User: How does this starting minibinder sit on its target, a cytidyltransferase-like domain-containing protein?

Target: MKLVYSYYVLDIVHKGHLLMMKNAKAIAGDDGKLIVGILTDEAVMEKKEKPILSFEERIELASAIKYVDVAVAQETYSPLPNVKRIKPDILMESTSHDEEAIEKAREYMDSINGKVVVLPYFPSQSSKEIKNSIKERS

Starting design: ERTPLEVFERLMPLVVPQYFLNVFRVFAKDLKKEGDREELRKVRRVFKERVEAKGLEYLLRII

A model of the two together, with the target as the first chain:
């Protein structure tokens, strides 16, 4: 069984999230599974502001997306604790993520004969930009 | 190569309790299609242990 792991805050769902998940599920294939980690509030707040949506709301949204086979909690900003437990064949990464963090993840994935797949994050929208647009309108 | 049981065991500690049944059904559906009754029985045992640990035994009545 081929396992693909990708992870998100998923505060406001947008096209960039769906494209990443669609590509991740395509890589997993029909016989594989896409596992999606949703960062808890505490995990997000290691580096960013508290999400607008609750963790329960965000994981429910992830579980409703047709590309997602299993949604799990990610309790740290880094995916590595979950990756070490799950040992996926592929870790999905984004060009929007810190390059040093991606290389650290690649070192671990190489050690377990897995791969890191880095995709360009394609947002005309991001959760931050959407939140800022709403603030400007109100 | 990973078996469905191995994957289920690795994931269940990371699954929030409200999605225990959904995740169980993801793996049970595949095993029913393959006719792998022994592996399905083992997955059911892991699920039972997990729901009992969380006080959610009512889920055992609907699987």
């Amino acid at each position: 069984m081929k396992l693909v792991y990708s992870y998100y805050v998923l505060d406001i769902v947008h096209k960039g999230h769906l494209l990443m998940m669609k590509n991740a599920k395509a890589i997993a294939g029909d016989d594989g599974k896409l596992i999606v980690g949703i960062l808890t509030d505490e995990a997000v707040m290691e580096k960013k502001e508290k999400p607008i949506l609750s963790f329960e709301e965000r994981i429910e949204l992830a579980s409703a997306i047709k590309y997602v086979d299993v949604a799990v909690a990610q309790e740290t900003y880094s995916p590595l604790p979950n990756v070490k437990r799950i040992k996926p064949d592929i870790l999905m990464e984004s060009t929007s993520h810190d390059e040093e963090a991606i290389e650290k993840a690649r070192e671990y994935m190489d050690s377990i004969n897995g791969k890191v797949v880095v995709l360009p994050y394609f947002p005309s929208q991001s959760s931050k930009e959407i939140k800022n647009s709403i603030k400007e309108r109100s | 190569e990973r078996t469905p049981l191995e994957v289920f065991e690795r994931l269940m500690p990371l699954v929030v309790p409200q999605y225990f049944l959904n995740v169980f059904r993801v793996f049970a559906k595949d095993l029913k299609k393959e006719g792998d009754r022994e592996e399905l029985r083992k997955v059911r045992r892991v699920f039972k242990e997990r729901v009992e640990a969380k006080g959610l035994e009512y889920l055992l009545r609907i699987i």

Advisor: The structures and all effects on binding are computed predictions, not measurements. Two binder helices cover a largely hydrophobic patch, with binder V7, L11, L14 and V23 against target L3, I35, V70, V72 and I86. In the loop between them, V16 meets target F55 and I59. Binder R2 and D30 form salt bridges with target D89 and K33, respectively. This design is the baseline until another outranks it.

User: What do R10W, P13Y and V16W do together?

Advisor: The design ranks far worse. In the baseline, R10 hydrogen-bonds to the backbone of target I86, P13 rests against target R85, and V16 meets target F55 and I59. With three bulky rings, the binder cannot be placed reliably. Crowding is plausible, but no single mutation can be blamed.

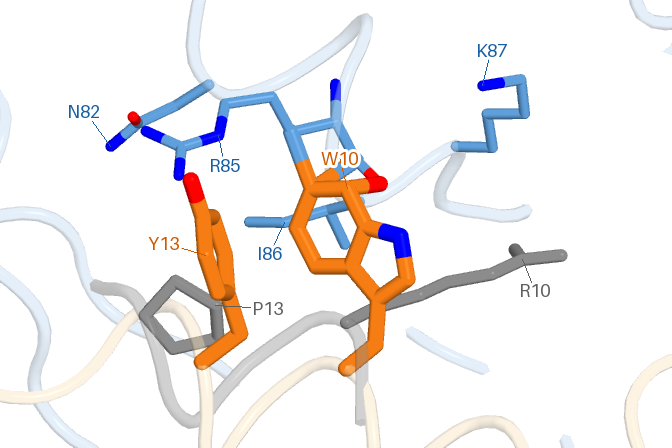
R10W and P13Y near target N82, R85, I86 and K87, with old side chains gray, new ones orange and target residues blue. Dashes in these pictures mark polar contacts in a single prediction; the text counts only contacts that most of the models share.

User: What about D30S?

Advisor: It is predicted to impair binding. The salt bridge to target K33 disappears, and serine finds no lasting partner. The lost charge may matter in this background, or serine may suit the helix poorly.

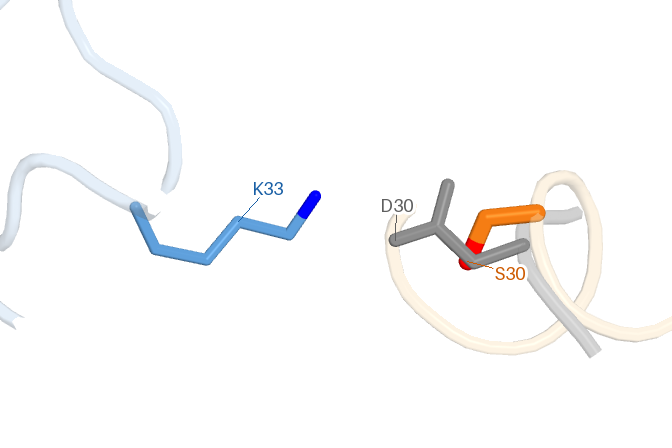
D30S beside target K33.

User: And R10W with L14F?

Advisor: This is expected to be a far weaker binder. L14 normally nestles among target V72, N82, R85 and I86, with a backbone hydrogen bond to target A73. The mutant's placement is uncertain, perhaps because both larger side chains compete for room around target I86.

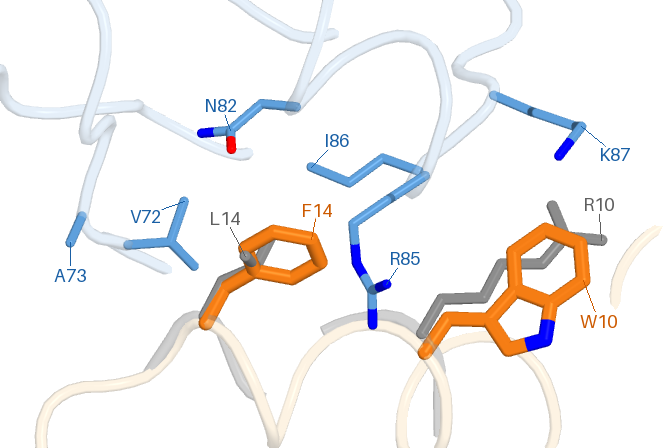
L14F and R10W near target V72, A73, R85 and I86.

User: How do R2P and L11V fare?

Advisor: They rank about the same, so the baseline stays. Proline gives up arginine's bonds to target K87 and D89 but keeps the backbone hydrogen bond with target M1. The shorter V11 retains target I35 while losing V70 and I86. New contacts may compensate: binder E1 meets target M1 and K2, and binder F27 meets target V70.

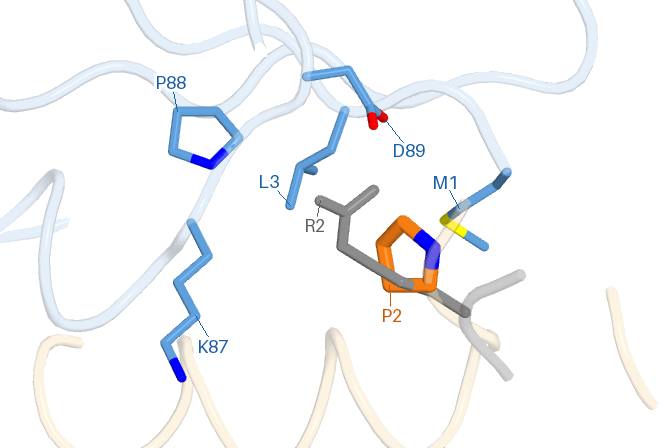
R2P near target M1, L3, K87 and D89.

User: What happens with L11A and Q18T?

Advisor: The calculation disfavors them. L11 spans target I35, V70 and I86, whereas Q18 only grazes target E56 and I59. No dependable arrangement emerges for the mutant. Alanine may be too small for the hydrophobic patch, though threonine could also contribute.

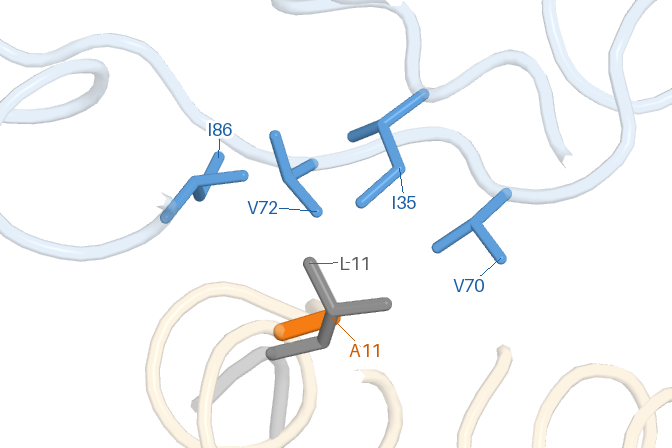
L11A facing target I35, V70, V72 and I86.

User: And E1F, R2S and L14Y?

Advisor: Binding is predicted to be greatly impaired. E1 hardly reaches target M1, but R2S removes the charge that pairs with target D89, and L14Y puts a large, polar-tipped ring where leucine meets target V72 and I86. The binder's position becomes unclear, and the effects cannot be separated.

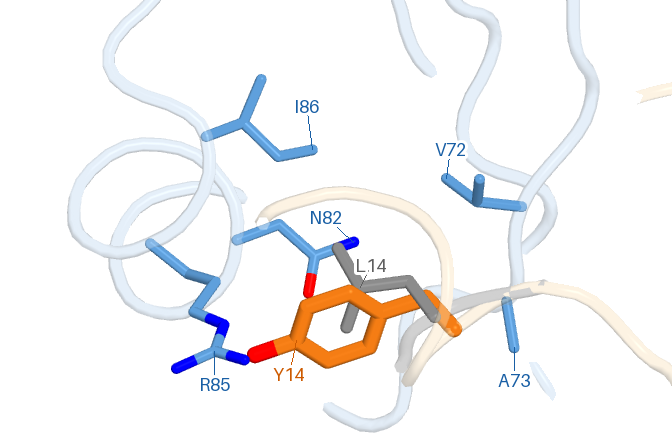
L14Y among target V72, A73, N82, R85 and I86.

User: What do E1S and P4N do?

Advisor: They rank better, and both enter the baseline. Position 1 still brushes target M1, and N4 lies against it as proline does, while binder F27 gains contact with target K33. These small differences do not clearly explain the gain.

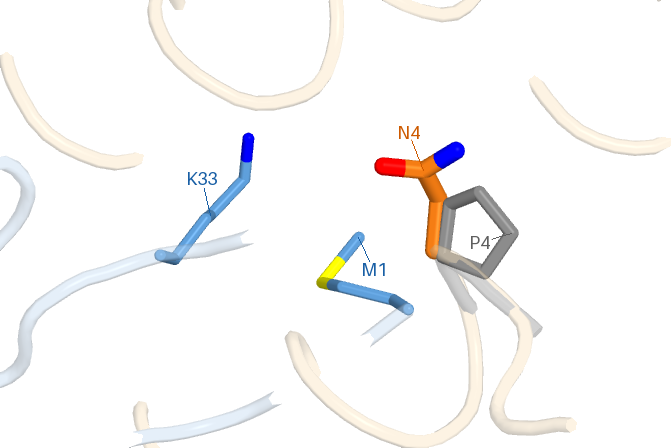
P4N near target M1 and K33.

User: What about Q18K?

Advisor: It is predicted to improve binding and is carried forward. Glutamine only skims target E56 and I59, whereas lysine forms salt bridges with target E56 and E60. These glutamates sit one helical turn apart, so a long, positively charged side chain can reach both, which probably explains the gain.

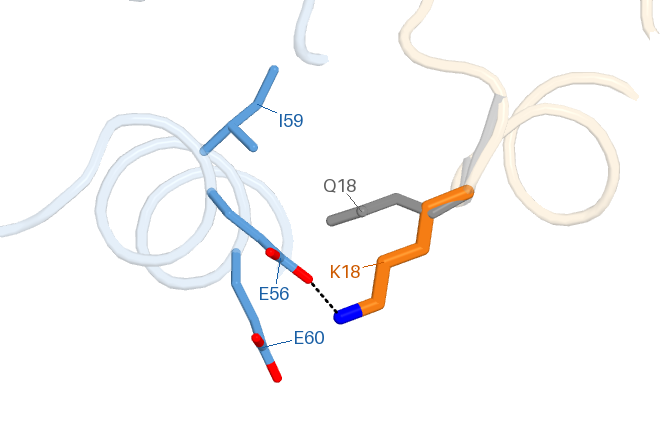
Q18K beside target E56, I59 and E60.

User: And S1F with K18Y?

Advisor: The pair ranks worse. In the current baseline, S1 hydrogen-bonds to the backbone of target M1, while phenylalanine holds no stable contact. Tyrosine loses lysine's salt bridges and merely grazes target E60. Either loss could contribute.

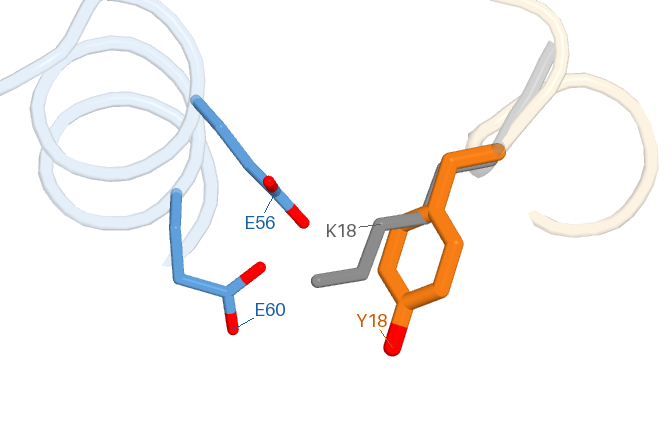
K18Y beside target E56 and E60.

User: How does F27Y fare?

Advisor: It is strongly disfavored by the calculation. F27, on the second helix, leans against target K33, and with tyrosine the binder has no trustworthy placement. The only addition is a hydroxyl, which may lack room or a hydrogen-bond partner in these largely hydrophobic surroundings.

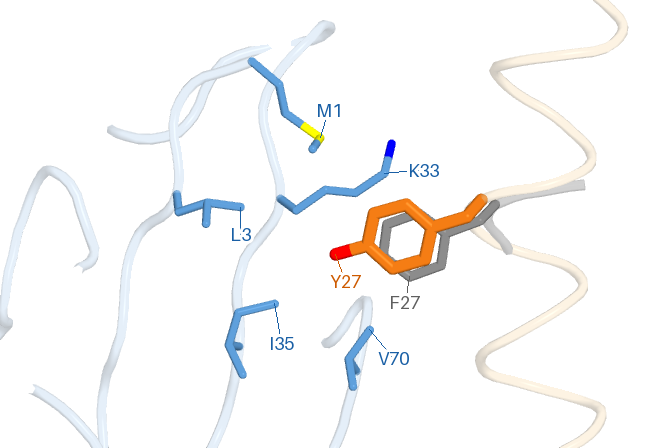
F27Y near target M1, L3, K33, I35 and V70.

User: What does P13Y do alone?

Advisor: It ranks far worse. Proline in the first helix sits against target R85, and the tyrosine design cannot be positioned with confidence. The ring may be too large, or proline may shape the backbone leading into L14.

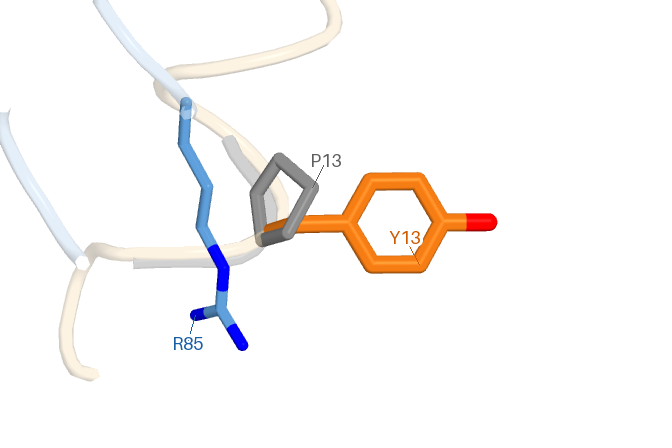
P13Y beside target R85.

User: And L14M with V15F?

Advisor: A much weaker binder is expected. L14 occupies the site around target V72 and I86, while V15 in the loop lightly touches target V70 and V72. The new contacts are unresolved. Every design that replaces L14 fares badly, suggesting a close fit, but each carries other mutations too.

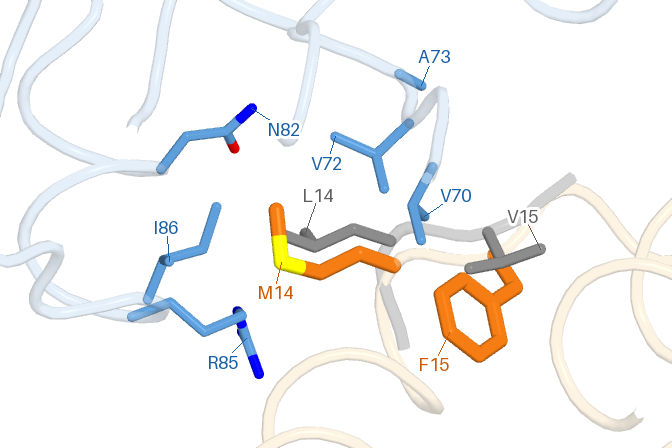
L14M and V15F near target V70, V72, R85 and I86.

User: What if R2P and L11V come with N22K?

Advisor: The calculation favors this design, and all three join the baseline. P2 keeps target M1 and L3, and V11 keeps target I35. Where asparagine has no lasting partner, K22 hydrogen-bonds to the backbone of target S63. The neutral result for R2P and L11V points to N22K, although that comparison uses a different baseline.

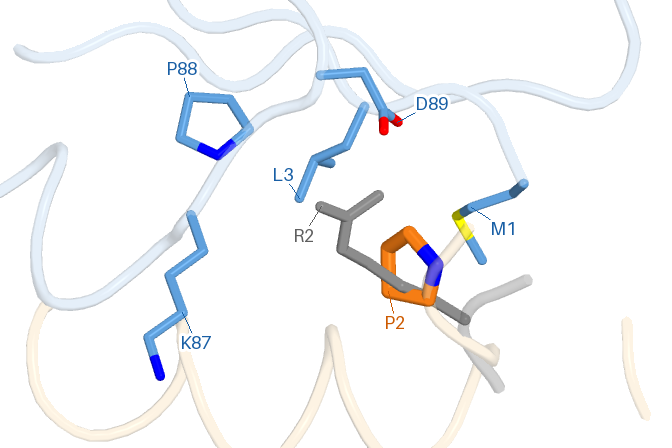
R2P alongside target M1, L3, K87 and D89.

User: What about Y19L and R45E?

Advisor: This is expected to be a stronger binder, and it becomes the baseline. Y19 contacts target S63, while leucine also reaches target I59, plausibly a better hydrophobic match. Position 45, on the third helix, has no steady contact either way, but its charge reversal could still contribute.

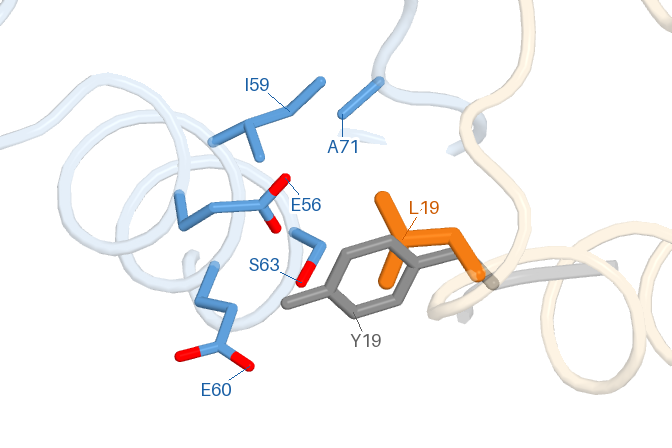
Y19L near target I59, E60 and S63.

User: How do D30A and K42Q fare?

Advisor: Predicted binding is essentially unchanged, and neither is kept. Alanine loses the salt bridge to target K33, and binder V26 also loses touch with that lysine. However, binder N4 now hydrogen-bonds to it, and binder S1 settles against target M1. Position 42 stays off the interface. The salt bridge thus seems replaceable here.

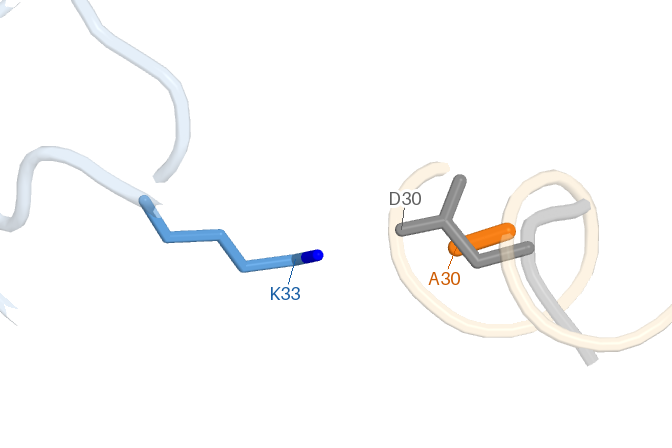
D30A beside target K33.

User: And F8L?

Advisor: It ranks worse. Neither side chain steadily touches the target, and binder K22 even gains packing against target S63, so the contacts do not explain it. Phenylalanine may support the binder's own fold.

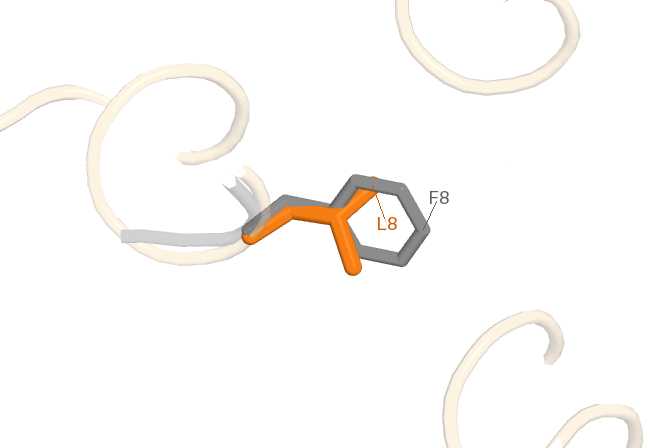
F8L, with no target residue close enough to draw.

User: What does K48A do?

Advisor: The ranking holds about level, so the baseline stays. Neither residue engages the target from this third-helix position. Binder K22 again adds packing against target S63, without evident benefit.

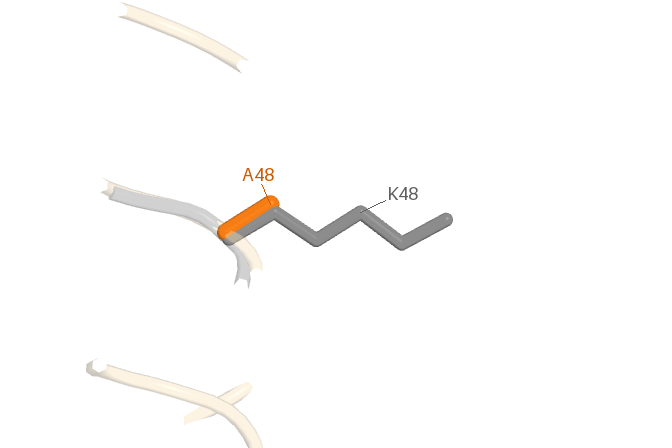
K48A, with no target residue near enough to show.

User: Which design is best overall?

Advisor: The one carrying E1S, R2P, P4N, L11V, Q18K, Y19L, N22K and R45E. It ranks far better than the start, and its interface is predicted with confidence.

Final design: SPTNLEVFERVMPLVVPKLFLKVFRVFAKDLKKEGDREELRKVREVFKERVEAKGLEYLLRII

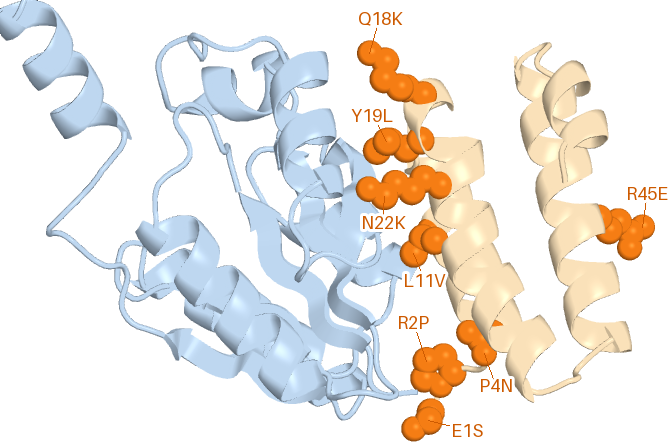
The final complex, with the target pale blue, the binder pale orange and side chains that differ from the start as orange spheres.

User: What does this target want from a binder?

Advisor: The predictions favor a center of modest-sized aliphatic side chains: V7 on target M1 and L3, V11 on target I35, L14 on target V72 and I86, V16 and L19 around target I59, and V23 on target V70. Hydrogen bonds to the target's backbone surround it, from binder positions 2, 10, 14 and 22 to target M1, I86, A73 and S63, respectively. Position 2 bonds through its own backbone and does not appear to need arginine.

The clearest single gain is a positive charge at binder position 18, facing target E56 and E60. Binder V26, F27 and D30 gather around target K33, where D30S is disfavored but D30A is tolerated alongside K42Q.

The predictions also favor keeping binder F8, despite its lack of target contact, and avoiding tyrosine at positions 13 and 27. Less certainly, because the mutations come in groups, they argue against alanine at 11, replacing L14, and adding large rings at 10, 15 or 16.